Student: What is the target, and where is the binding site?

Tutor: It is a DtxR family transcriptional regulator from a Clostridiales bacterium. The site is a mostly helical surface with a loop near the end of the chain. All structures and binding effects here are computed, not measured.

Student: The target sequence is: MKIREAVENYLEKIYIEIHKKGKVRQADICSAMHYSRPTVSIMLRDLRDKGYIHIDEKGFLSLTEKGTEIAGRVFERHCIIAAVLMFWGVTEETAMEDACKIEHDISDESFESIRKYYQNIKKCNHTDKMQ

The starting binder, a nanobody numbered sequentially along its chain, is: QVQLQESGGGLVQPGGSLRLSCAASGDFFIMYPVGWYRQAPGHQRELVAVKGITTPPQYTESVKGRFTISRDNARKMVYLQMNSLKPEDTAVYYCNADVVDLSGGPYRFGEYWGQGTQVTVSS

Is the Y107T variant predicted to bind more tightly than this starting design?

Tutor: No, about as tightly. A small threonine replaces an aromatic ring in the binder's CDR3 loop. Neither version settles into a reliable pose, so the start remains the running best.

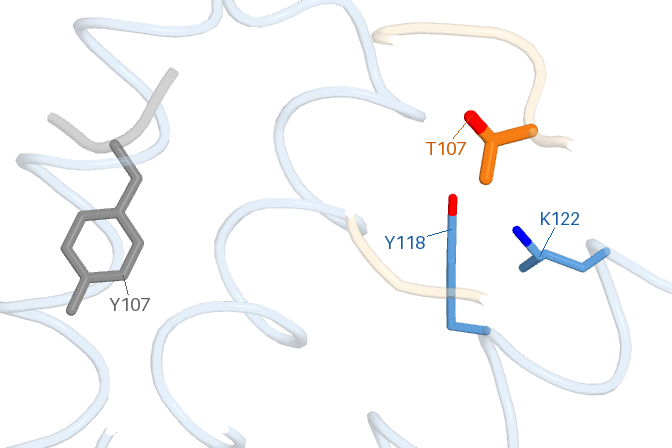
Y107T near target Y118 and K122, with the old binder laid onto the new pose, the old side chain gray, the new one orange and target residues blue. Here and below, any dashes link polar atoms that lie close in one sampled model; the text follows the consensus of the predictions, so the two can differ.

Student: Is F109D harmful or helpful?

Tutor: Neither, the predictions suggest. Trading this CDR3 ring for a negative charge leaves the binder's placement uncertain, and the replacement is dropped.

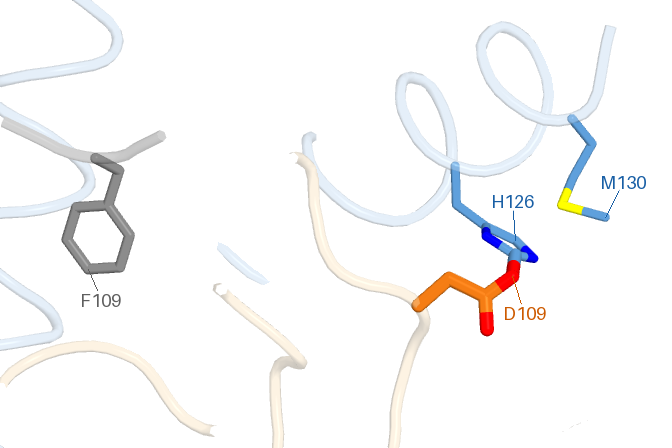
F109D near target H126 and M130, with the old binder overlaid on the new pose.

Student: Does D98F damage the interface?

Tutor: Yes, predicted binding suffers. A CDR3 carboxylate becomes a bulky hydrophobic ring, but without a dependable pose no contact can be blamed. D98 stays.

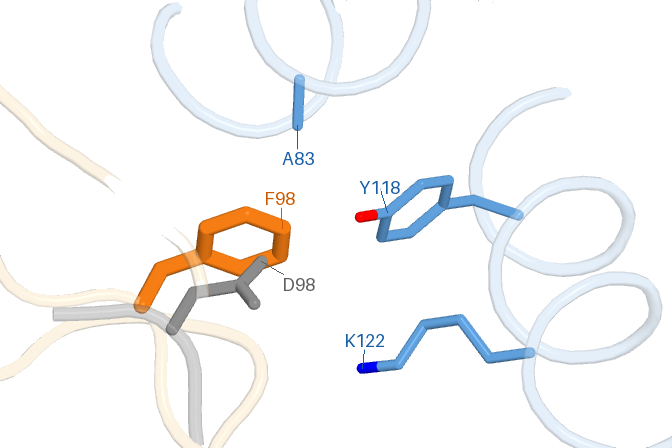
D98F with target A83, Y118 and K122.

Student: Describe the change in predicted affinity from I53T.

Tutor: It holds steady. This CDR2 side chain becomes smaller and more polar, the binding geometry remains unresolved, and the binder keeps I53.

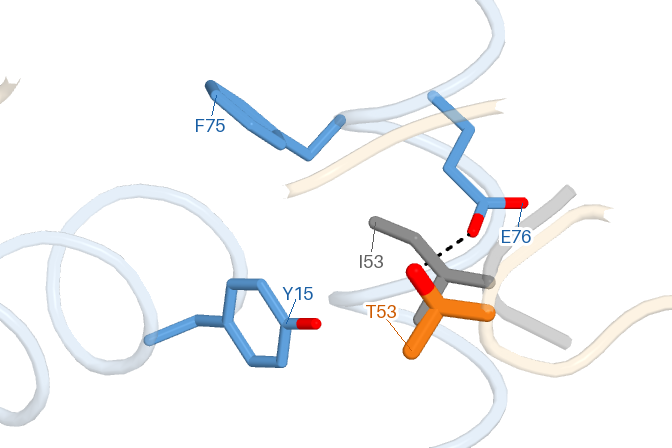
I53T with target Y15, F75 and E76.

Student: Does T54L show enhanced affinity over the running best?

Tutor: No, predicted affinity is diminished, so T54 stays. Leucine removes a hydroxyl from CDR2 and adds bulk. Either might matter, but the poses are too uncertain to tell.

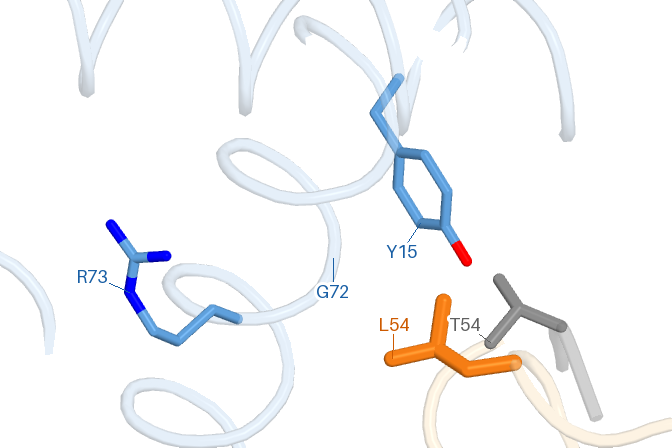
T54L near target Y15, G72 and R73, with the old binder overlaid.

Student: Does the Y32D variant bind less or more avidly?

Tutor: Less avidly, as modelled. The binder keeps its CDR1 tyrosine, which may offer useful aromatic surface, though there are no trustworthy contacts to confirm that.

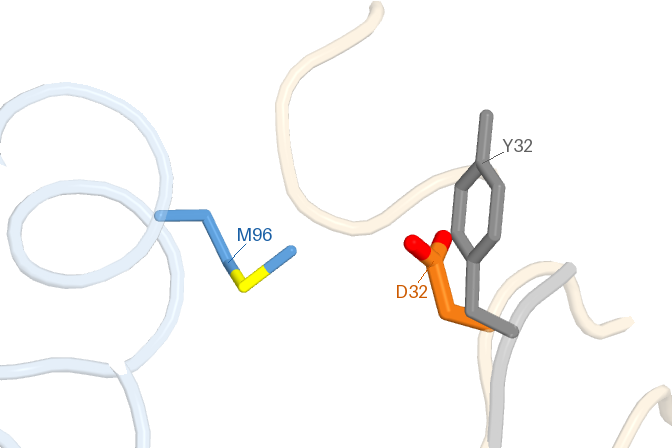
Y32D near target M96, with the old binder overlaid.

Student: Does R108N make the binder hold on more tightly?

Tutor: No, computed binding is about the same. Removing this positive charge from CDR3 still gives no convincing placement, and the running best stands.

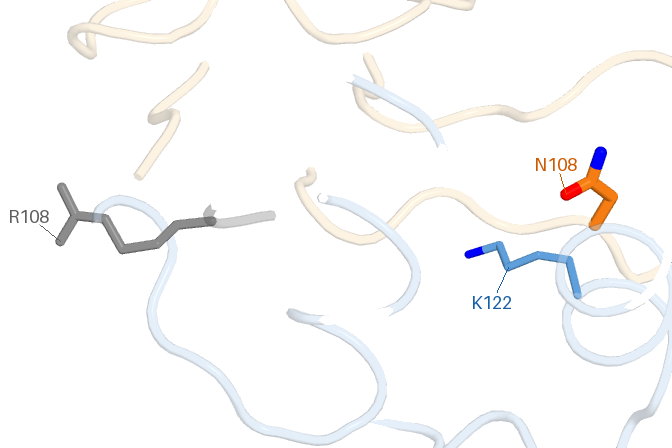
R108N near target K122, with the old binder overlaid.

Student: Is N96I helpful or harmful?

Tutor: Apparently neither, by prediction. A polar amide at the base of CDR3 becomes hydrophobic, the pose stays doubtful, and N96 is retained.

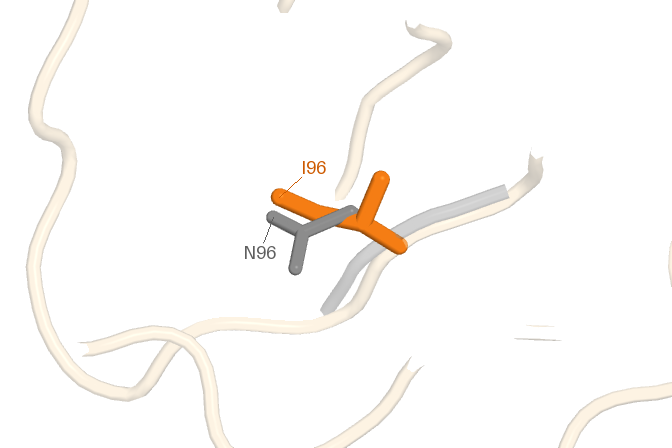
N96I with the old binder overlaid and no target residue close enough to draw.

Student: Do Q58D and E111D together damage the interface?

Tutor: No, they benefit predicted binding, and the pair becomes the running best. There is now a credible pose. In CDR3, the shortened acid D111 forms a salt bridge with target K122, while D58 in CDR2 only grazes target R115. Acids plausibly suit these basic neighbours, but this trial cannot separate the two replacements.

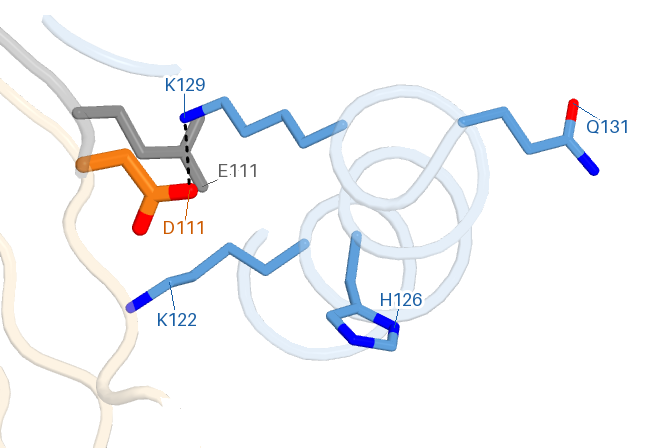
E111D with target K122, H126, K129 and Q131.

Student: How does predicted affinity change with F109Y?

Tutor: It holds steady. Binder F109 rests against target C79, A82, M86, E92 and M96. Tyrosine sits against A83 and M86, keeping the backbone hydrogen bond to E92. Elsewhere, binder Y94 meets target M130 and binder W113 hydrogen-bonds to target H126. Either ring seems to suit this largely nonpolar patch, and F109 stays.

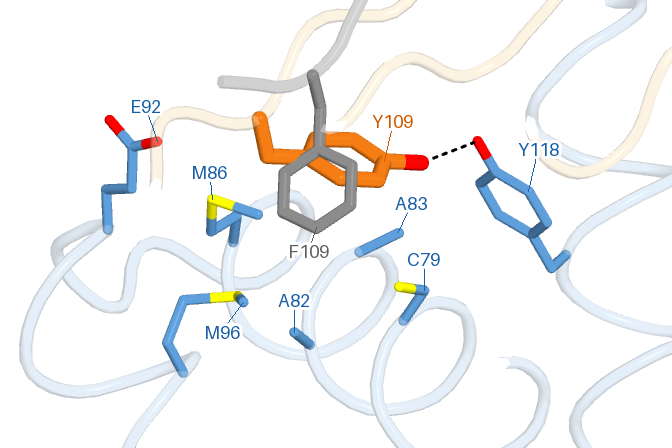
F109Y with target C79, A82, A83, M86, E92, M96 and Y118.

Student: Does P106L enhance affinity over the running best?

Tutor: No, computed affinity is diminished. Both residues only brush target E92, but binder F109 loses its packing and backbone hydrogen bond with that glutamate. Proline's rigidity may hold CDR3 in a useful shape, and it is kept.

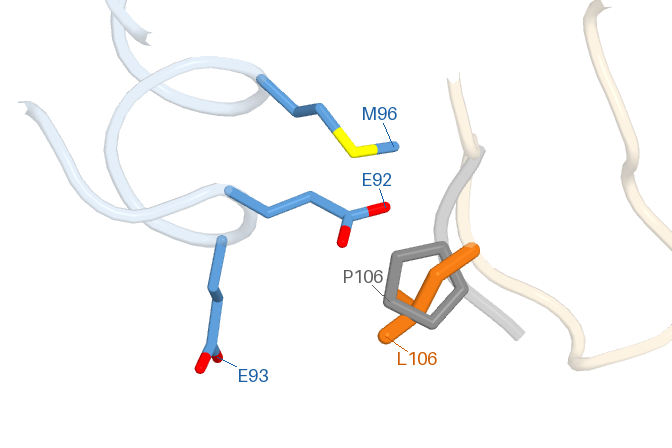
P106L with target E92, E93 and M96.

Student: Does the F28S variant bind less or more avidly?

Tutor: Far more avidly, by prediction, making it the running best. In CDR1, phenylalanine has no lasting contact with the target, whereas serine lies against target K20 and hydrogen-bonds to its backbone. A small polar side chain probably fits where the ring cannot. Binder L47 also gains packing with target K123, although binder Y32 and D98 lose packing with target E76 and Y118, respectively.

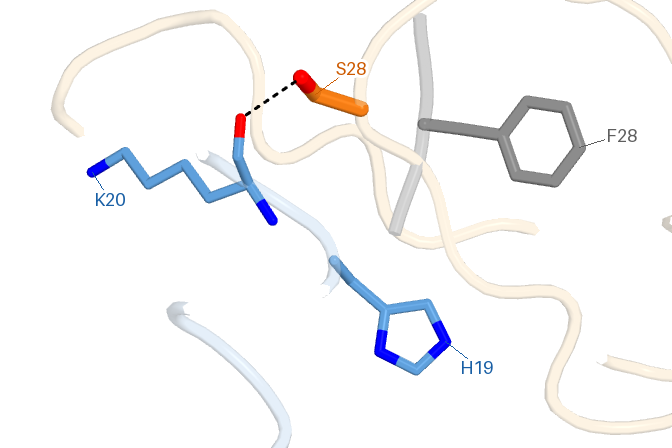
F28S near target H19 and K20, with the old binder overlaid.

Student: Does the G52S variant bind more tightly than the running best?

Tutor: No, it is predicted to bind far less tightly. Glycine in CDR2 scarcely reaches target E76, and serine adds a hydrogen bond to it. However, binder T54 loses both its backbone and side-chain hydrogen bonds to E76, and binder P33 loses contact with target Y118. The added side chain seems to disrupt a better arrangement, so G52 stays.

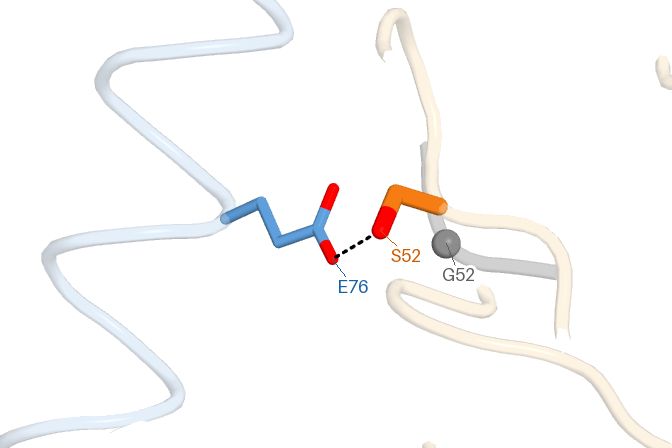
G52S with target E76.

Student: Is T55S combined with Y107D harmful or helpful?

Tutor: Very harmful, according to the predictions. In CDR2, serine keeps threonine's hydrogen bonds to target E76 and its packing against R115. In CDR3, aspartate loses tyrosine's contacts with target I16 and M96 and finds no stable partner.

The pose also shifts. Binder I30 gains a backbone hydrogen bond to target Y15, and binder M31 meets target I16 and H19. Meanwhile, binder S28 loses its bond to target K20, and binder I30 and Y32 leave target F75 and C79, respectively. That rearrangement may explain the loss, but neither replacement can be blamed alone. Both are discarded.

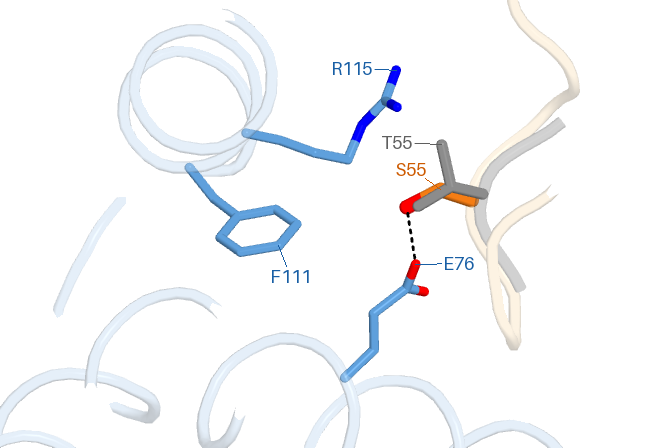
T55S with target E76, F111 and R115.

Student: Does P33Y damage the interface?

Tutor: No, it is expected to benefit binding, and it joins the running best. Proline in CDR1 contacts only target Y118, while tyrosine reaches I80, Y118 and K122. The larger ring probably fills space between the target's helices. Binder D58 also gains a salt bridge with target R115, though binder I53 loses contact with target F75.

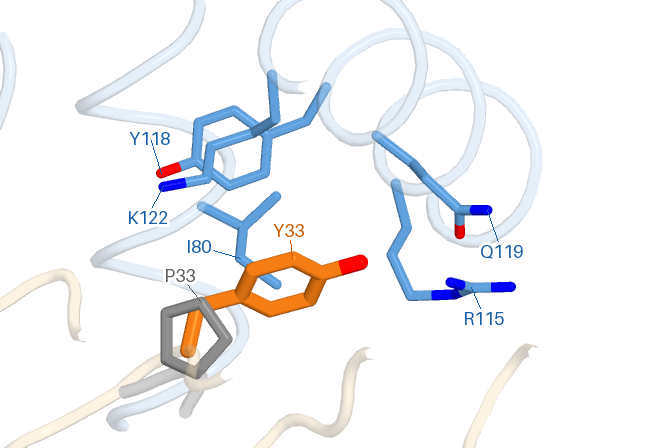
P33Y with target I80, R115, Y118, Q119 and K122.

Student: What happens to predicted affinity with Y107D alone?

Tutor: It holds steady, so Y107 stays. Packing against target I16 and M96 gives way to a salt bridge with K20. Binder S28 gains a hydrogen bond to the backbone of target H19, and binder Y33 meets target R115. These gains may offset the lost ring. The result casts suspicion on T55S in the earlier pair, but does not isolate it, because the binder now also carries Y33.

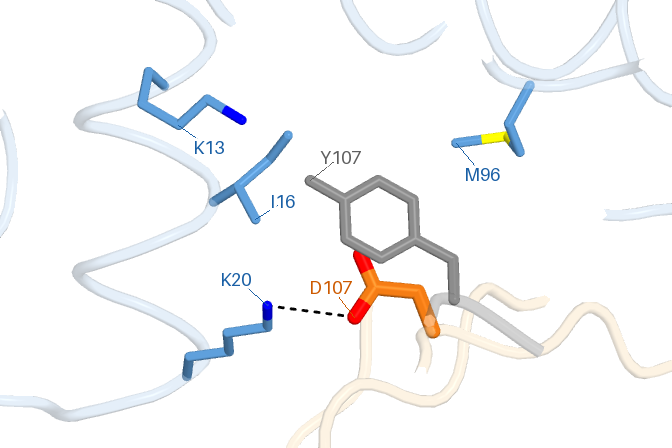
Y107D with target K13, I16, K20 and M96.

Student: Which design is best overall?

Tutor: The one carrying F28S, P33Y, Q58D and E111D. It is predicted to bind far better than the start, with a confidently modelled interface.

Its sequence is: QVQLQESGGGLVQPGGSLRLSCAASGDSFIMYYVGWYRQAPGHQRELVAVKGITTPPDYTESVKGRFTISRDNARKMVYLQMNSLKPEDTAVYYCNADVVDLSGGPYRFGDYWGQGTQVTVSS

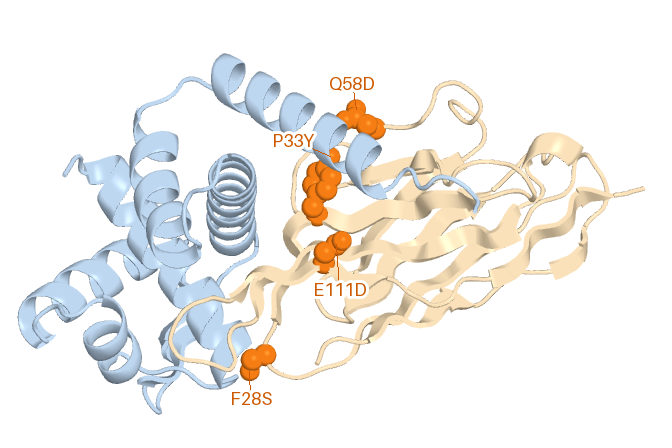
The whole final complex, with the target pale blue, the binder pale orange and side chains that differ from the start as orange spheres.

Student: What does this target want from a binder?

Tutor: The predictions favor acids facing the target's basic helix. Binder D58 pairs with target R115, and binder D98 and D111 with target K122. In CDR1, they favor a small hydrogen-bonding residue at position 28, beside target K20, and tyrosines at 32 and 33, against target I80 and Y118.

Target E76 anchors CDR2 through hydrogen bonds from the backbone of binder residues 53 to 55 and the hydroxyls of T54 and T55, with glycine preferred to serine at 52. In CDR3, proline at 106 appears to support an aromatic ring at 109 against the patch around target M86, while 107 can trade packing for a salt bridge.

The predictions argue against putting a bulky hydrophobic residue at binder position 28, 54 or 98, an aspartate at 32 or a leucine at 106, and against combining T55S with Y107D. They also favor preserving the hydrogen bonds around target E76 over adding a new one at their expense.